Biochemist: The target is an acyl carrier protein from Serratia.

Target sequence: MQDKINEILMSCLYCDKHAIAPDKNLFIDLLVDSLALAEIIFSTSECFGFEFTEDDIDMISTVKSLYRIVASKEISMQYIDQI

Starting nanobody, numbered sequentially: QVQLVESGGGSVQAGGSLRLSCAASGSTLEDYINAWFRQAPGKGREGVAVILVGAHYRDAVKGRFTISQDNAKNTLYLQMNSLKPEDTAMYYCAALEIGGGFGSGRVTEDFFYWGQGTQVTVSS

Predicted structure:
Amino acid sequence: MQDKINEILMSCLYCDKHAIAPDKNLFIDLLVDSLALAEIIFSTSECFGFEFTEDDIDMISTVKSLYRIVASKEISMQYIDQI
Amino acid sequence: QVQLVESGGGSVQAGGSLRLSCAASGSTLEDYINAWFRQAPGKGREGVAVILVGAHYRDAVKGRFTISQDNAKNTLYLQMNSLKPEDTAMYYCAALEIGGGFGSGRVTEDFFYWGQGTQVTVSS
């Protein structure tokens, strides 16, 4: 899961893996603008098979926040009827 | 590695309220998906509430129970209002490490870290 997300970020931001760390803020540290954010959202949606809601987008801050969003969606898709 | 300790269980009459706490140590709860489960005698362990992007609840407790997390205190909470006899169970705090594997088809098997449980008993 994390490796796929990091590859999306590297591709969308044209950066190497050393720039991608869980505590790095996408906007402040990685300087993501609105176009890059749209590309990250689209690529993540295609890779993992879900759509971002407004609440998901509001949560986007650090690289780790993106990990949390993807993990949350996988739980929802796989386990929602068991909870 | 996170350690989880539940507290706040007890006996109450139907309609009453309890607040469960789950103190975490060894790691920060921010790095986990955190949930409450329960198990009644002779039944399987079932999910009660989970913090995803937002909170998600089992239908039977929706509107009565509220899950919350205080990251400064590294503590997960379950506020239980309007308690019913069918809420009687051992309540467990559980954590799933973000970035861990999914694939068992059973949510309880993918939550690796568990507390010891706290008993909640609701009498009519």

Structural biologist: Every structure and outcome here comes from computer prediction, with nothing measured at the bench.

Biochemist: What does V53I/G103R/R106L do to the nanobody?

Structural biologist: It is predicted to destabilize the complex. V53 in CDR2 originally rests against target D55, D56, M59 and I69, while G103 and R106 in CDR3 only graze the target around Y79. The variant has no reliable placement, so its contacts can't be read and no single mutation can be blamed.

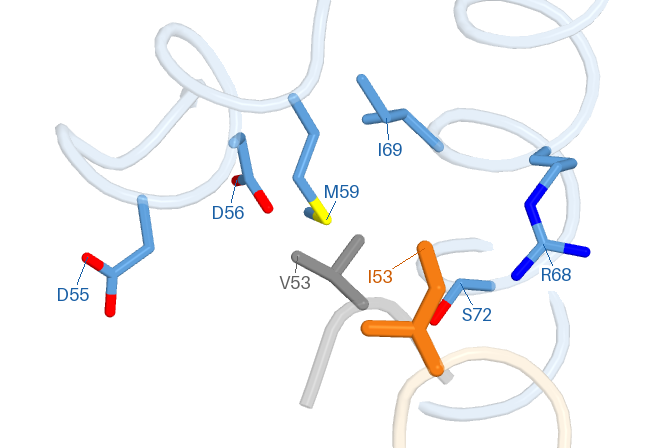
V53I near target D55, D56, M59 and I69, with the old side chain gray, the new one orange and target residues blue. Each close-up shows one of several predicted models, with close polar atoms joined by dashes; the text goes by what most predictions agree on, which may be fewer bonds.

Biochemist: And L52F/V53I/I98H?

Structural biologist: That comes out far behind the parent, still the starting design, in the prediction. L52 lies against target S72 and I75, and I98 in CDR3 against target Y67 and R68. Rings at both positions might crowd these surfaces, but the variant's binding mode is too uncertain to tell.

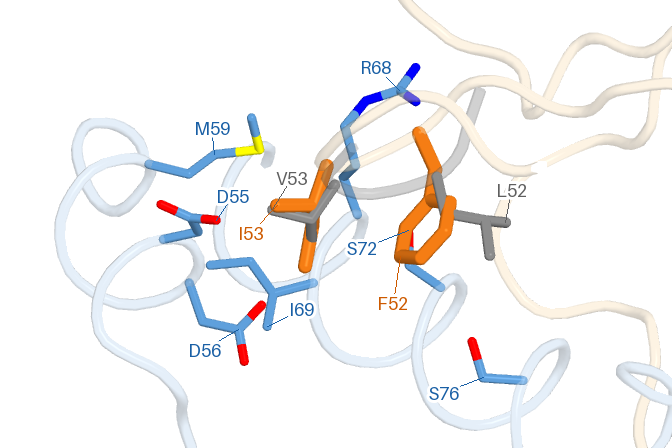
V53I and L52F near target M59, I69 and S72, with the variant laid onto the parent's pose.

Biochemist: How does R58F/I98V/S104V fare?

Structural biologist: It is predicted to bind much more weakly, with no dependable pose. Valine shortens the side chain facing target Y67 and R68. The other mutations replace polar residues that brush the target, R58 near Q82 and I83 and S104 near Y79, with hydrophobic ones. Their effects can't be separated.

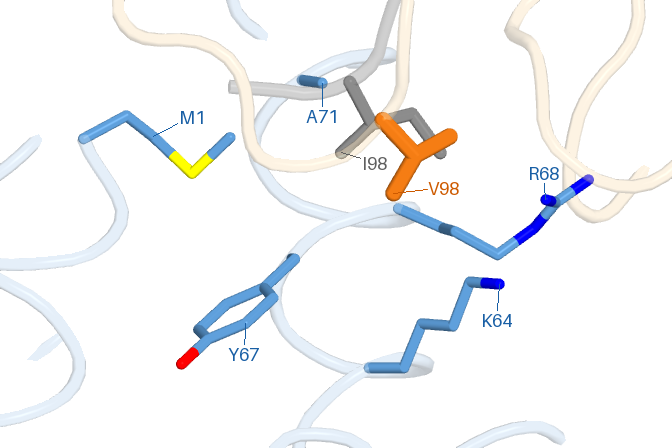
I98V beside target K64, Y67 and R68.

Biochemist: What about L29F/I98R/D110Q?

Structural biologist: It is predicted to destabilize the complex severely, leaving the docking unresolved. L29 in CDR1 only skims target R68. Arginine at 98 would bring positive charge toward that same residue, and glutamine removes the charge from D110, which hydrogen-bonds to target Y79. Either could plausibly hurt.

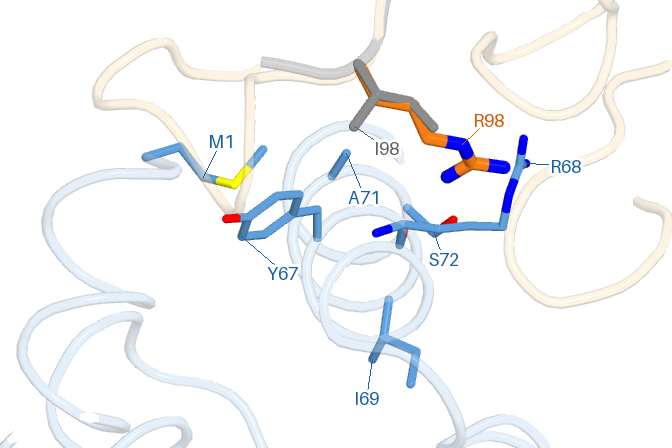
I98R near target Y67 and R68, with the variant superimposed on the parent's pose.

Biochemist: What happens with L52V/G105R/V107L?

Structural biologist: It comes out ahead in the prediction and becomes the parent. The shorter V52 sits against target R68 and S72 instead of S72 and I75. L107 keeps target Y79 and trades packing against Q82 for the hydrophobic I83. Binder positions 105 and 107 both retain their backbone hydrogen bonds to target Q82.

Nearby, binder H56 gains a hydrogen bond to target S72 and V53 picks up R68. Binder Y32 loses its backbone bond to R68, I33 leaves I75 and V53 leaves D55. I infer a better overall fit, with the credit belonging to the set.

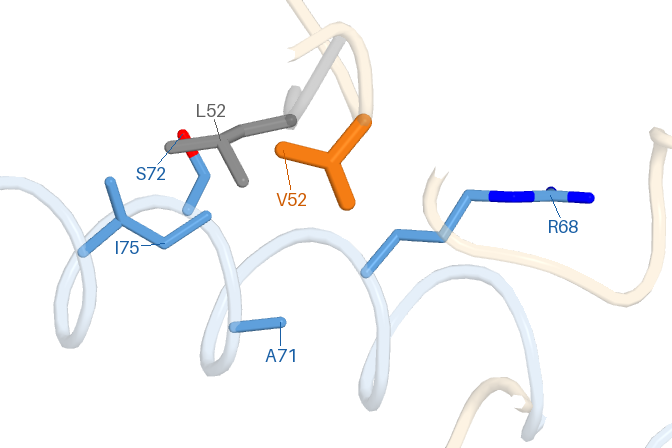
L52V among target R68, A71, S72 and I75, with the old binder laid onto the new pose.

Biochemist: From there, what does V53T/L107F/D110K give?

Structural biologist: Much weaker predicted binding, and no trustworthy arrangement. Threonine puts a hydroxyl where V53 meets target M59, R68 and I69. Phenylalanine adds bulk where L107 meets target Y79 and I83, and lysine cannot accept a hydrogen bond from Y79 as D110 can. Any of these might contribute.

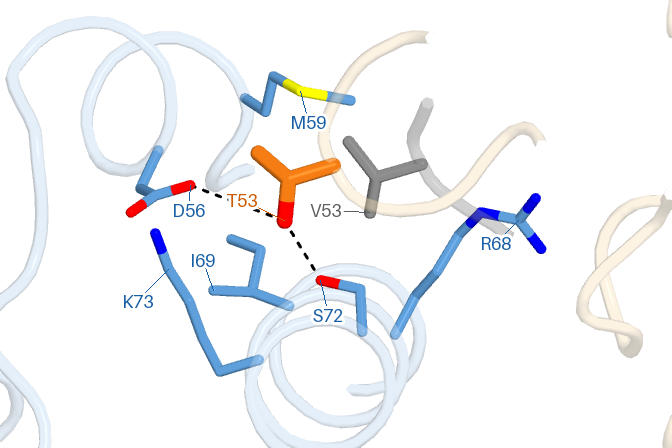
V53T near target M59, R68 and I69.

Biochemist: And G99H by itself?

Structural biologist: It falls behind the parent in the prediction. G99 in CDR3 makes a backbone-to-backbone hydrogen bond with target Q2. Histidine merely leans against Q2, and binder R58 also loses its packing against target Q82. Glycine probably permits a close backbone approach that a bulky side chain obstructs.

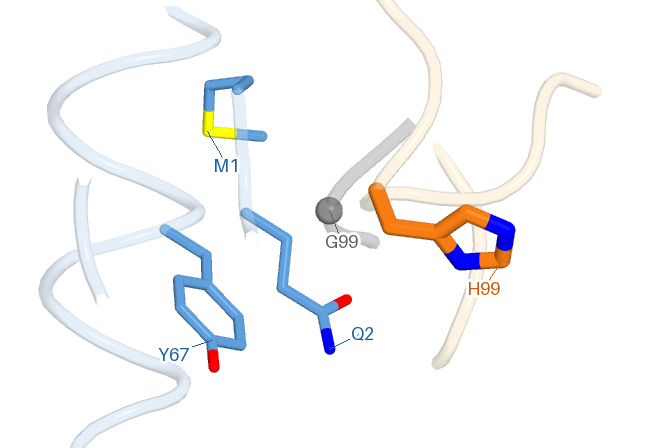
G99H beside target M1, Q2 and Y67.

Biochemist: What is the effect of D110V alone?

Structural biologist: It is predicted to destabilize the complex greatly, and no credible pose remains. Valine's side chain cannot replace the aspartate's hydrogen bond to target Y79. This single mutation shows that the position matters, perhaps through that bond, perhaps also by shaping CDR3.

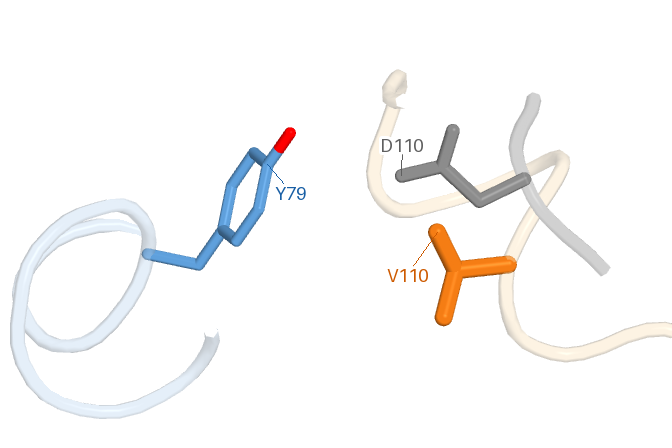
D110V beside target Y79.

Biochemist: How about G100S?

Structural biologist: It is predicted to stabilize the complex and is carried forward. Glycine and serine both make only glancing contact with target M1, so the contacts don't explain the gain. Serine might restrain this glycine-rich loop, but that is conjecture.

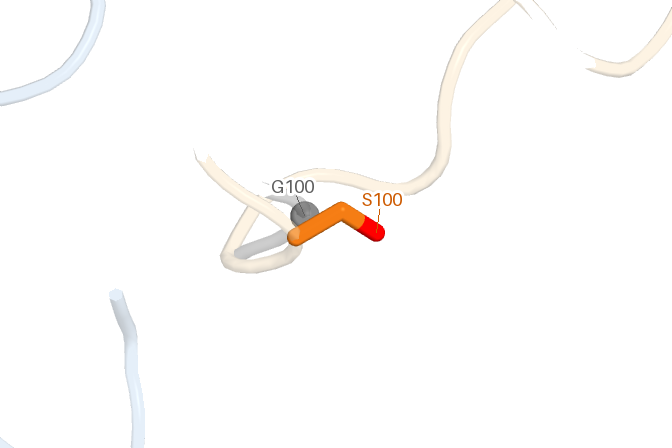
G100S, with no target residue close enough to be drawn.

Biochemist: What comes of E30D/I98V/G101D?

Structural biologist: This variant is predicted to bind more tightly and takes over as parent. In CDR1, D30 keeps the backbone hydrogen bond to target R68 and adds salt bridges with K64 and R68. The shorter acid seems better placed for this basic patch. V98 covers target K64, Y67 and R68 just as isoleucine does. D101 hydrogen-bonds to the backbone of target M1, which glycine only brushes, while binder R58 loses its packing against target Q82.

The new polar contacts are a plausible explanation, though no mutation is isolated. I98V also appears in round three, which shows how little a combination says about one member.

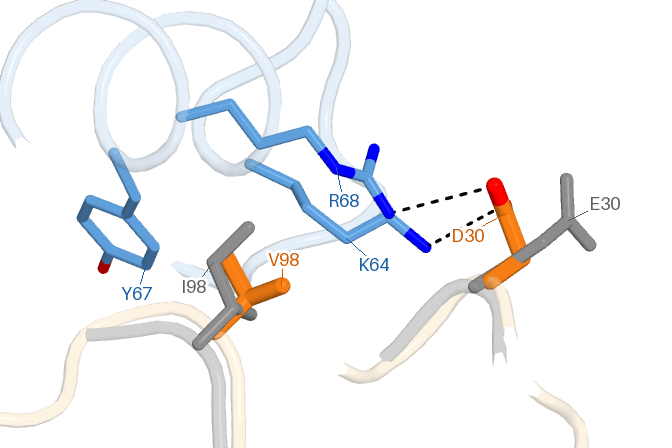
I98V and E30D near target K64, Y67 and R68.

Biochemist: Where does V52E/D101L/L107Y land?

Structural biologist: Far behind in the prediction, without a settled binding mode. Glutamate could pair with target R68, but it puts a charge where V52 packs against R68 and S72. Leucine gives up the side-chain oxygens D101 offers target M1, and tyrosine may be too large beside target Y79 and I83.

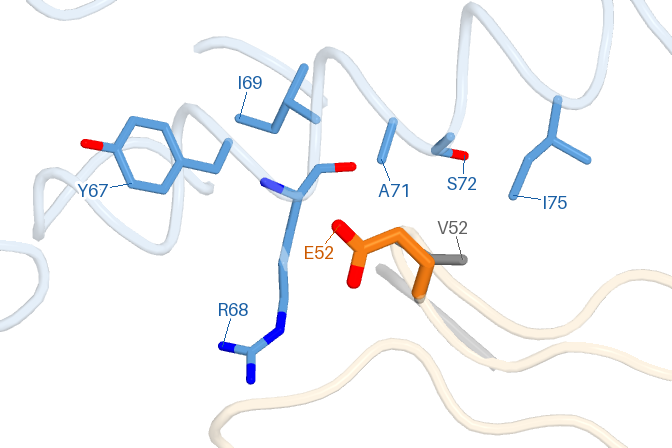
V52E near target R68, A71 and S72, with the variant overlaid on the parent's pose.

Biochemist: And N34L/H56L/G103S?

Structural biologist: It comes out about level in the prediction, so the parent stays. Position 34 has no steady target contact, and 103 remains marginal near target Y79. L56 keeps target I75 but loses the histidine's contacts with S72 and I83. Binder D30 loses its salt bridge to target R68, while Y32 and V52 gain backbone bonds to R68 and V52 reaches A71. These changes may offset each other.

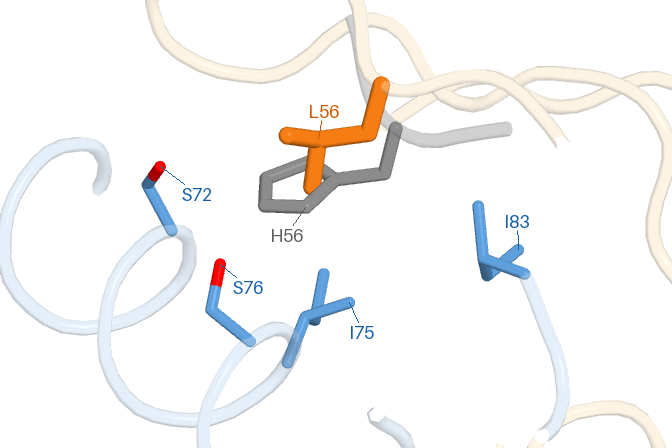
H56L among target S72, I75, S76 and I83.

Biochemist: What does N34L do on its own?

Structural biologist: Predicted binding is essentially unchanged, and the mutation isn't kept. Neither side chain consistently reaches the target. Binder Y32 again gains its backbone bond to target R68 and H56 loses I83, so those shifts can occur without mutating position 56.

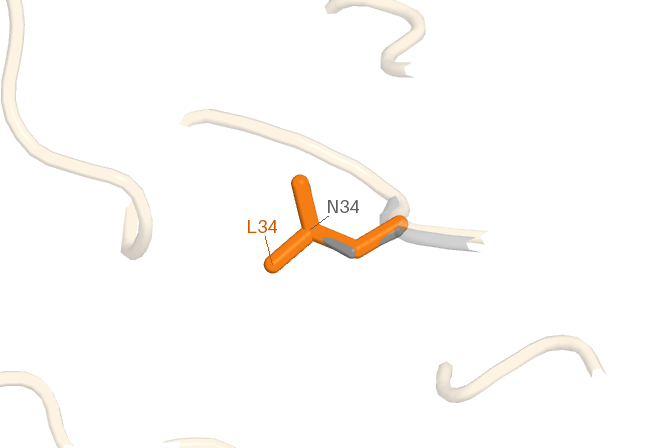
N34L, with no target residue near enough to appear.

Biochemist: How does D30G/F102N/R105K compare?

Structural biologist: It is predicted to bind far more weakly, and its placement is uncertain. Glycine removes the acid facing target K64 and R68. Asparagine removes the F102 ring that lies against target M1, A71, I75 and Y79. Lysine looks milder, since R105 bonds to target Q82 through its backbone, but the effects aren't separated.

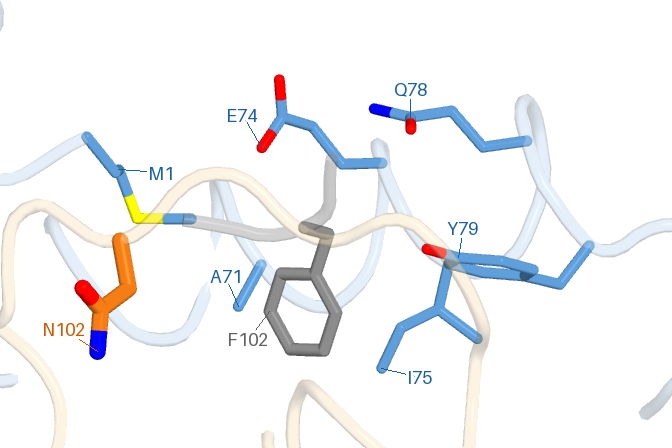
F102N near target M1, A71, I75 and Y79, with the variant laid onto the parent's pose.

Biochemist: What about G99L?

Structural biologist: That alone is predicted to destabilize the complex sharply. There is no reliable pose to inspect, but together with G99H it suggests that the backbone's approach to target Q2 leaves little room for a side chain.

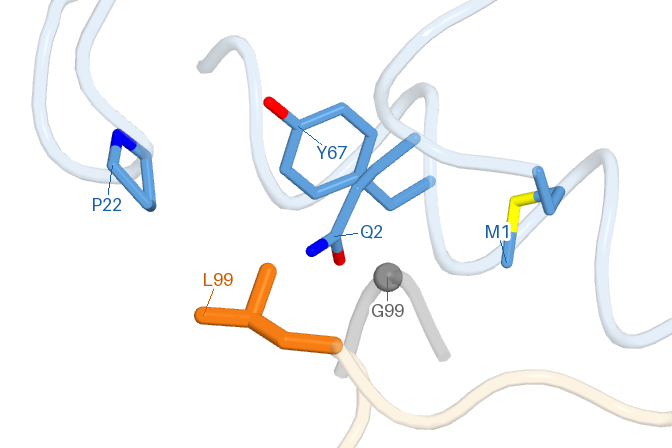
G99L near target M1, Q2 and Y67.

Biochemist: And I33Y/G99A/R105G?

Structural biologist: The prediction puts it far behind. Where I33 only grazes target A71, tyrosine presses against both A71 and R68. A99 still makes a backbone bond to target Q2, but G105 loses the one to Q82. Binder V52 gains contacts with target R68 and A71, yet D30 loses its R68 salt bridge, V98 leaves R68 and H56 leaves I83. The tyrosine may displace useful neighbours, though either other mutation could be responsible.

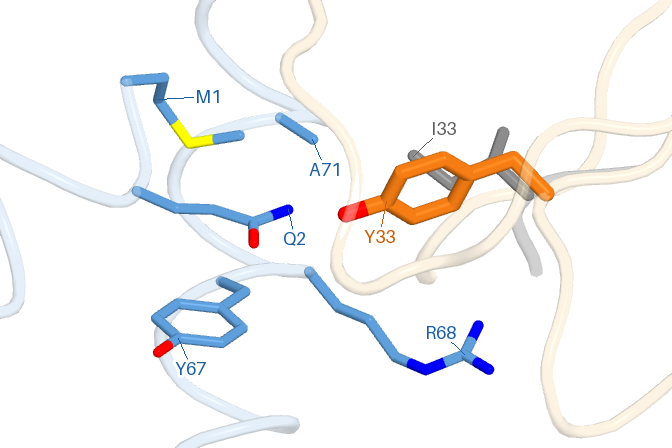
I33Y near target Y67, R68 and A71.

Biochemist: What is the outcome for V98I/R106M/D110E?

Structural biologist: Much weaker predicted binding, with no convincing pose. Isoleucine at 98 fits against target Y67 and R68 in earlier parents, and R106 only skims target Y79 and Q82. That makes D110E my suspect, without proof: it keeps the charge, but the longer side chain could misplace the bond to Y79.

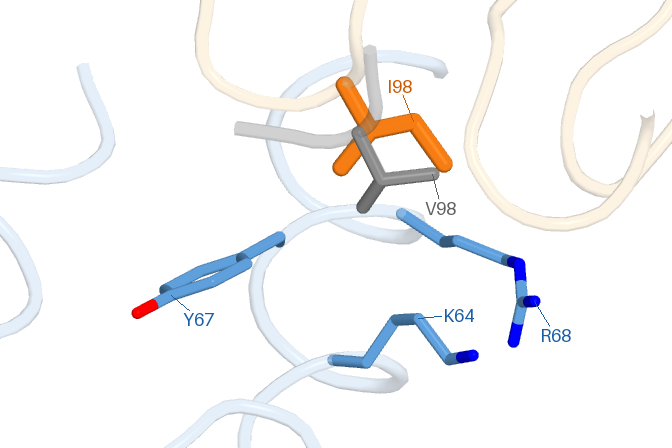
V98I beside target K64, Y67 and R68.

Biochemist: How does D30E/I33L/G99I behave?

Structural biologist: It is predicted to destabilize the complex heavily, and the pose shifts. E30 keeps the backbone bond to target R68 but loses the salt bridges, and I99 hardly reaches target Q2. L33 spreads across target A71, S72 and I75, binder Y32 bonds to R68, and framework residues F37 and G47 meet Y79. Binder V50 and V52 lose target I83 and R68, respectively. The new contacts apparently can't make up for those lost.

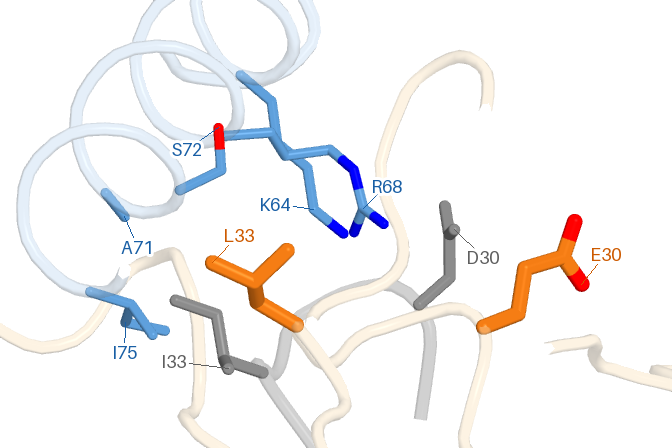
I33L and D30E near target K64, R68, A71, S72 and I75.

Biochemist: And H56L/F102L/D110P?

Structural biologist: It comes out far behind in the prediction. L56 only brushes target S76. L102 meets target E74 instead of the phenylalanine's broad hydrophobic surface, and P110 loses the hydrogen bond to target Y79. Binder Y32 and I33 regain target R68 and I75, but V50 loses I83 and G99 loses its bond to Q2. Since H56L is tolerated in round twelve, I suspect the CDR3 mutations more.

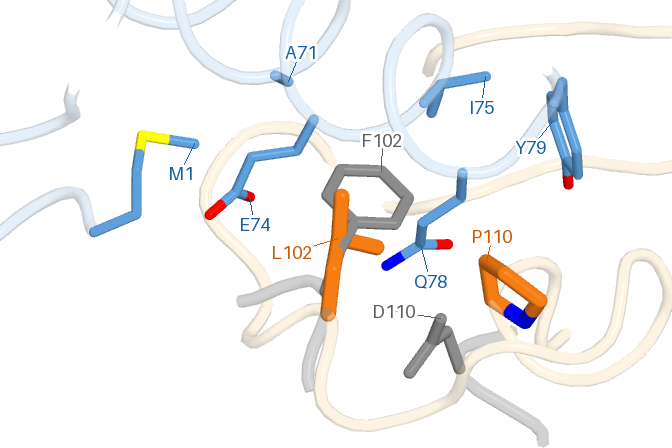
F102L and D110P near target A71, E74, I75 and Y79.

Biochemist: Which design is best overall?

Structural biologist: The parent from round ten, carrying E30D/L52V/I98V/G100S/G101D/G105R/V107L. It is predicted to bind much more tightly than the starting nanobody, with a confidently modelled interface.

Its sequence is: QVQLVESGGGSVQAGGSLRLSCAASGSTLDDYINAWFRQAPGKGREGVAVIVVGAHYRDAVKGRFTISQDNAKNTLYLQMNSLKPEDTAMYYCAALEVGSDFGSRRLTEDFFYWGQGTQVTVSS

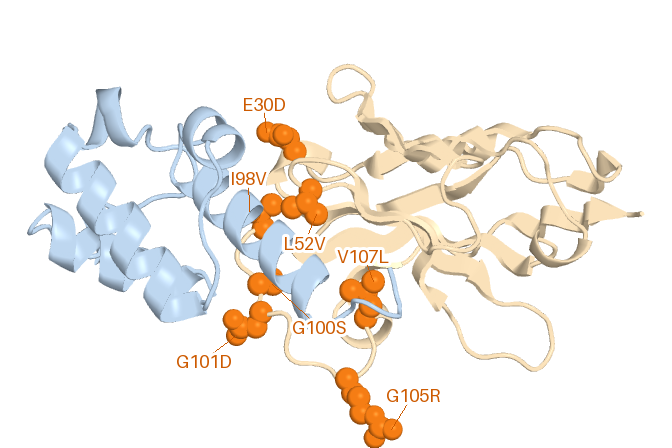
The whole final complex, with the target pale blue, the binder pale orange and side chains that differ from the start as orange spheres.

Biochemist: So what does this target want from a binder?

Structural biologist: The predictions favor acidic residues facing target K64 and R68, supplied by binder D30 and D31, although D31 also sits near the like-charged target D23. They favor compact hydrophobic side chains at binder 52, 53 and 98 along the helix bearing Y67, R68, I69 and S72. Further along the target, F102 covers A71, I75 and Y79, while V50 and L107 meet I83. These preferences come from combined mutations and modelled contacts, so they are tentative.

The target's ends offer hydrogen bonds. Binder G99 and D101 engage Q2 and M1, the backbones of R105 and L107 hold Q82, and D110 bonds to Y79. Single mutations give the clearest guidance: keep glycine at 99 and aspartate at 110, and prefer serine to glycine at 100.

Positions 34, 56 and 103 appear more forgiving. The predictions argue against bulk at 99, against replacing D110 and, less directly, against losing the ring at 102 or adding packing at 33 at the expense of established contacts.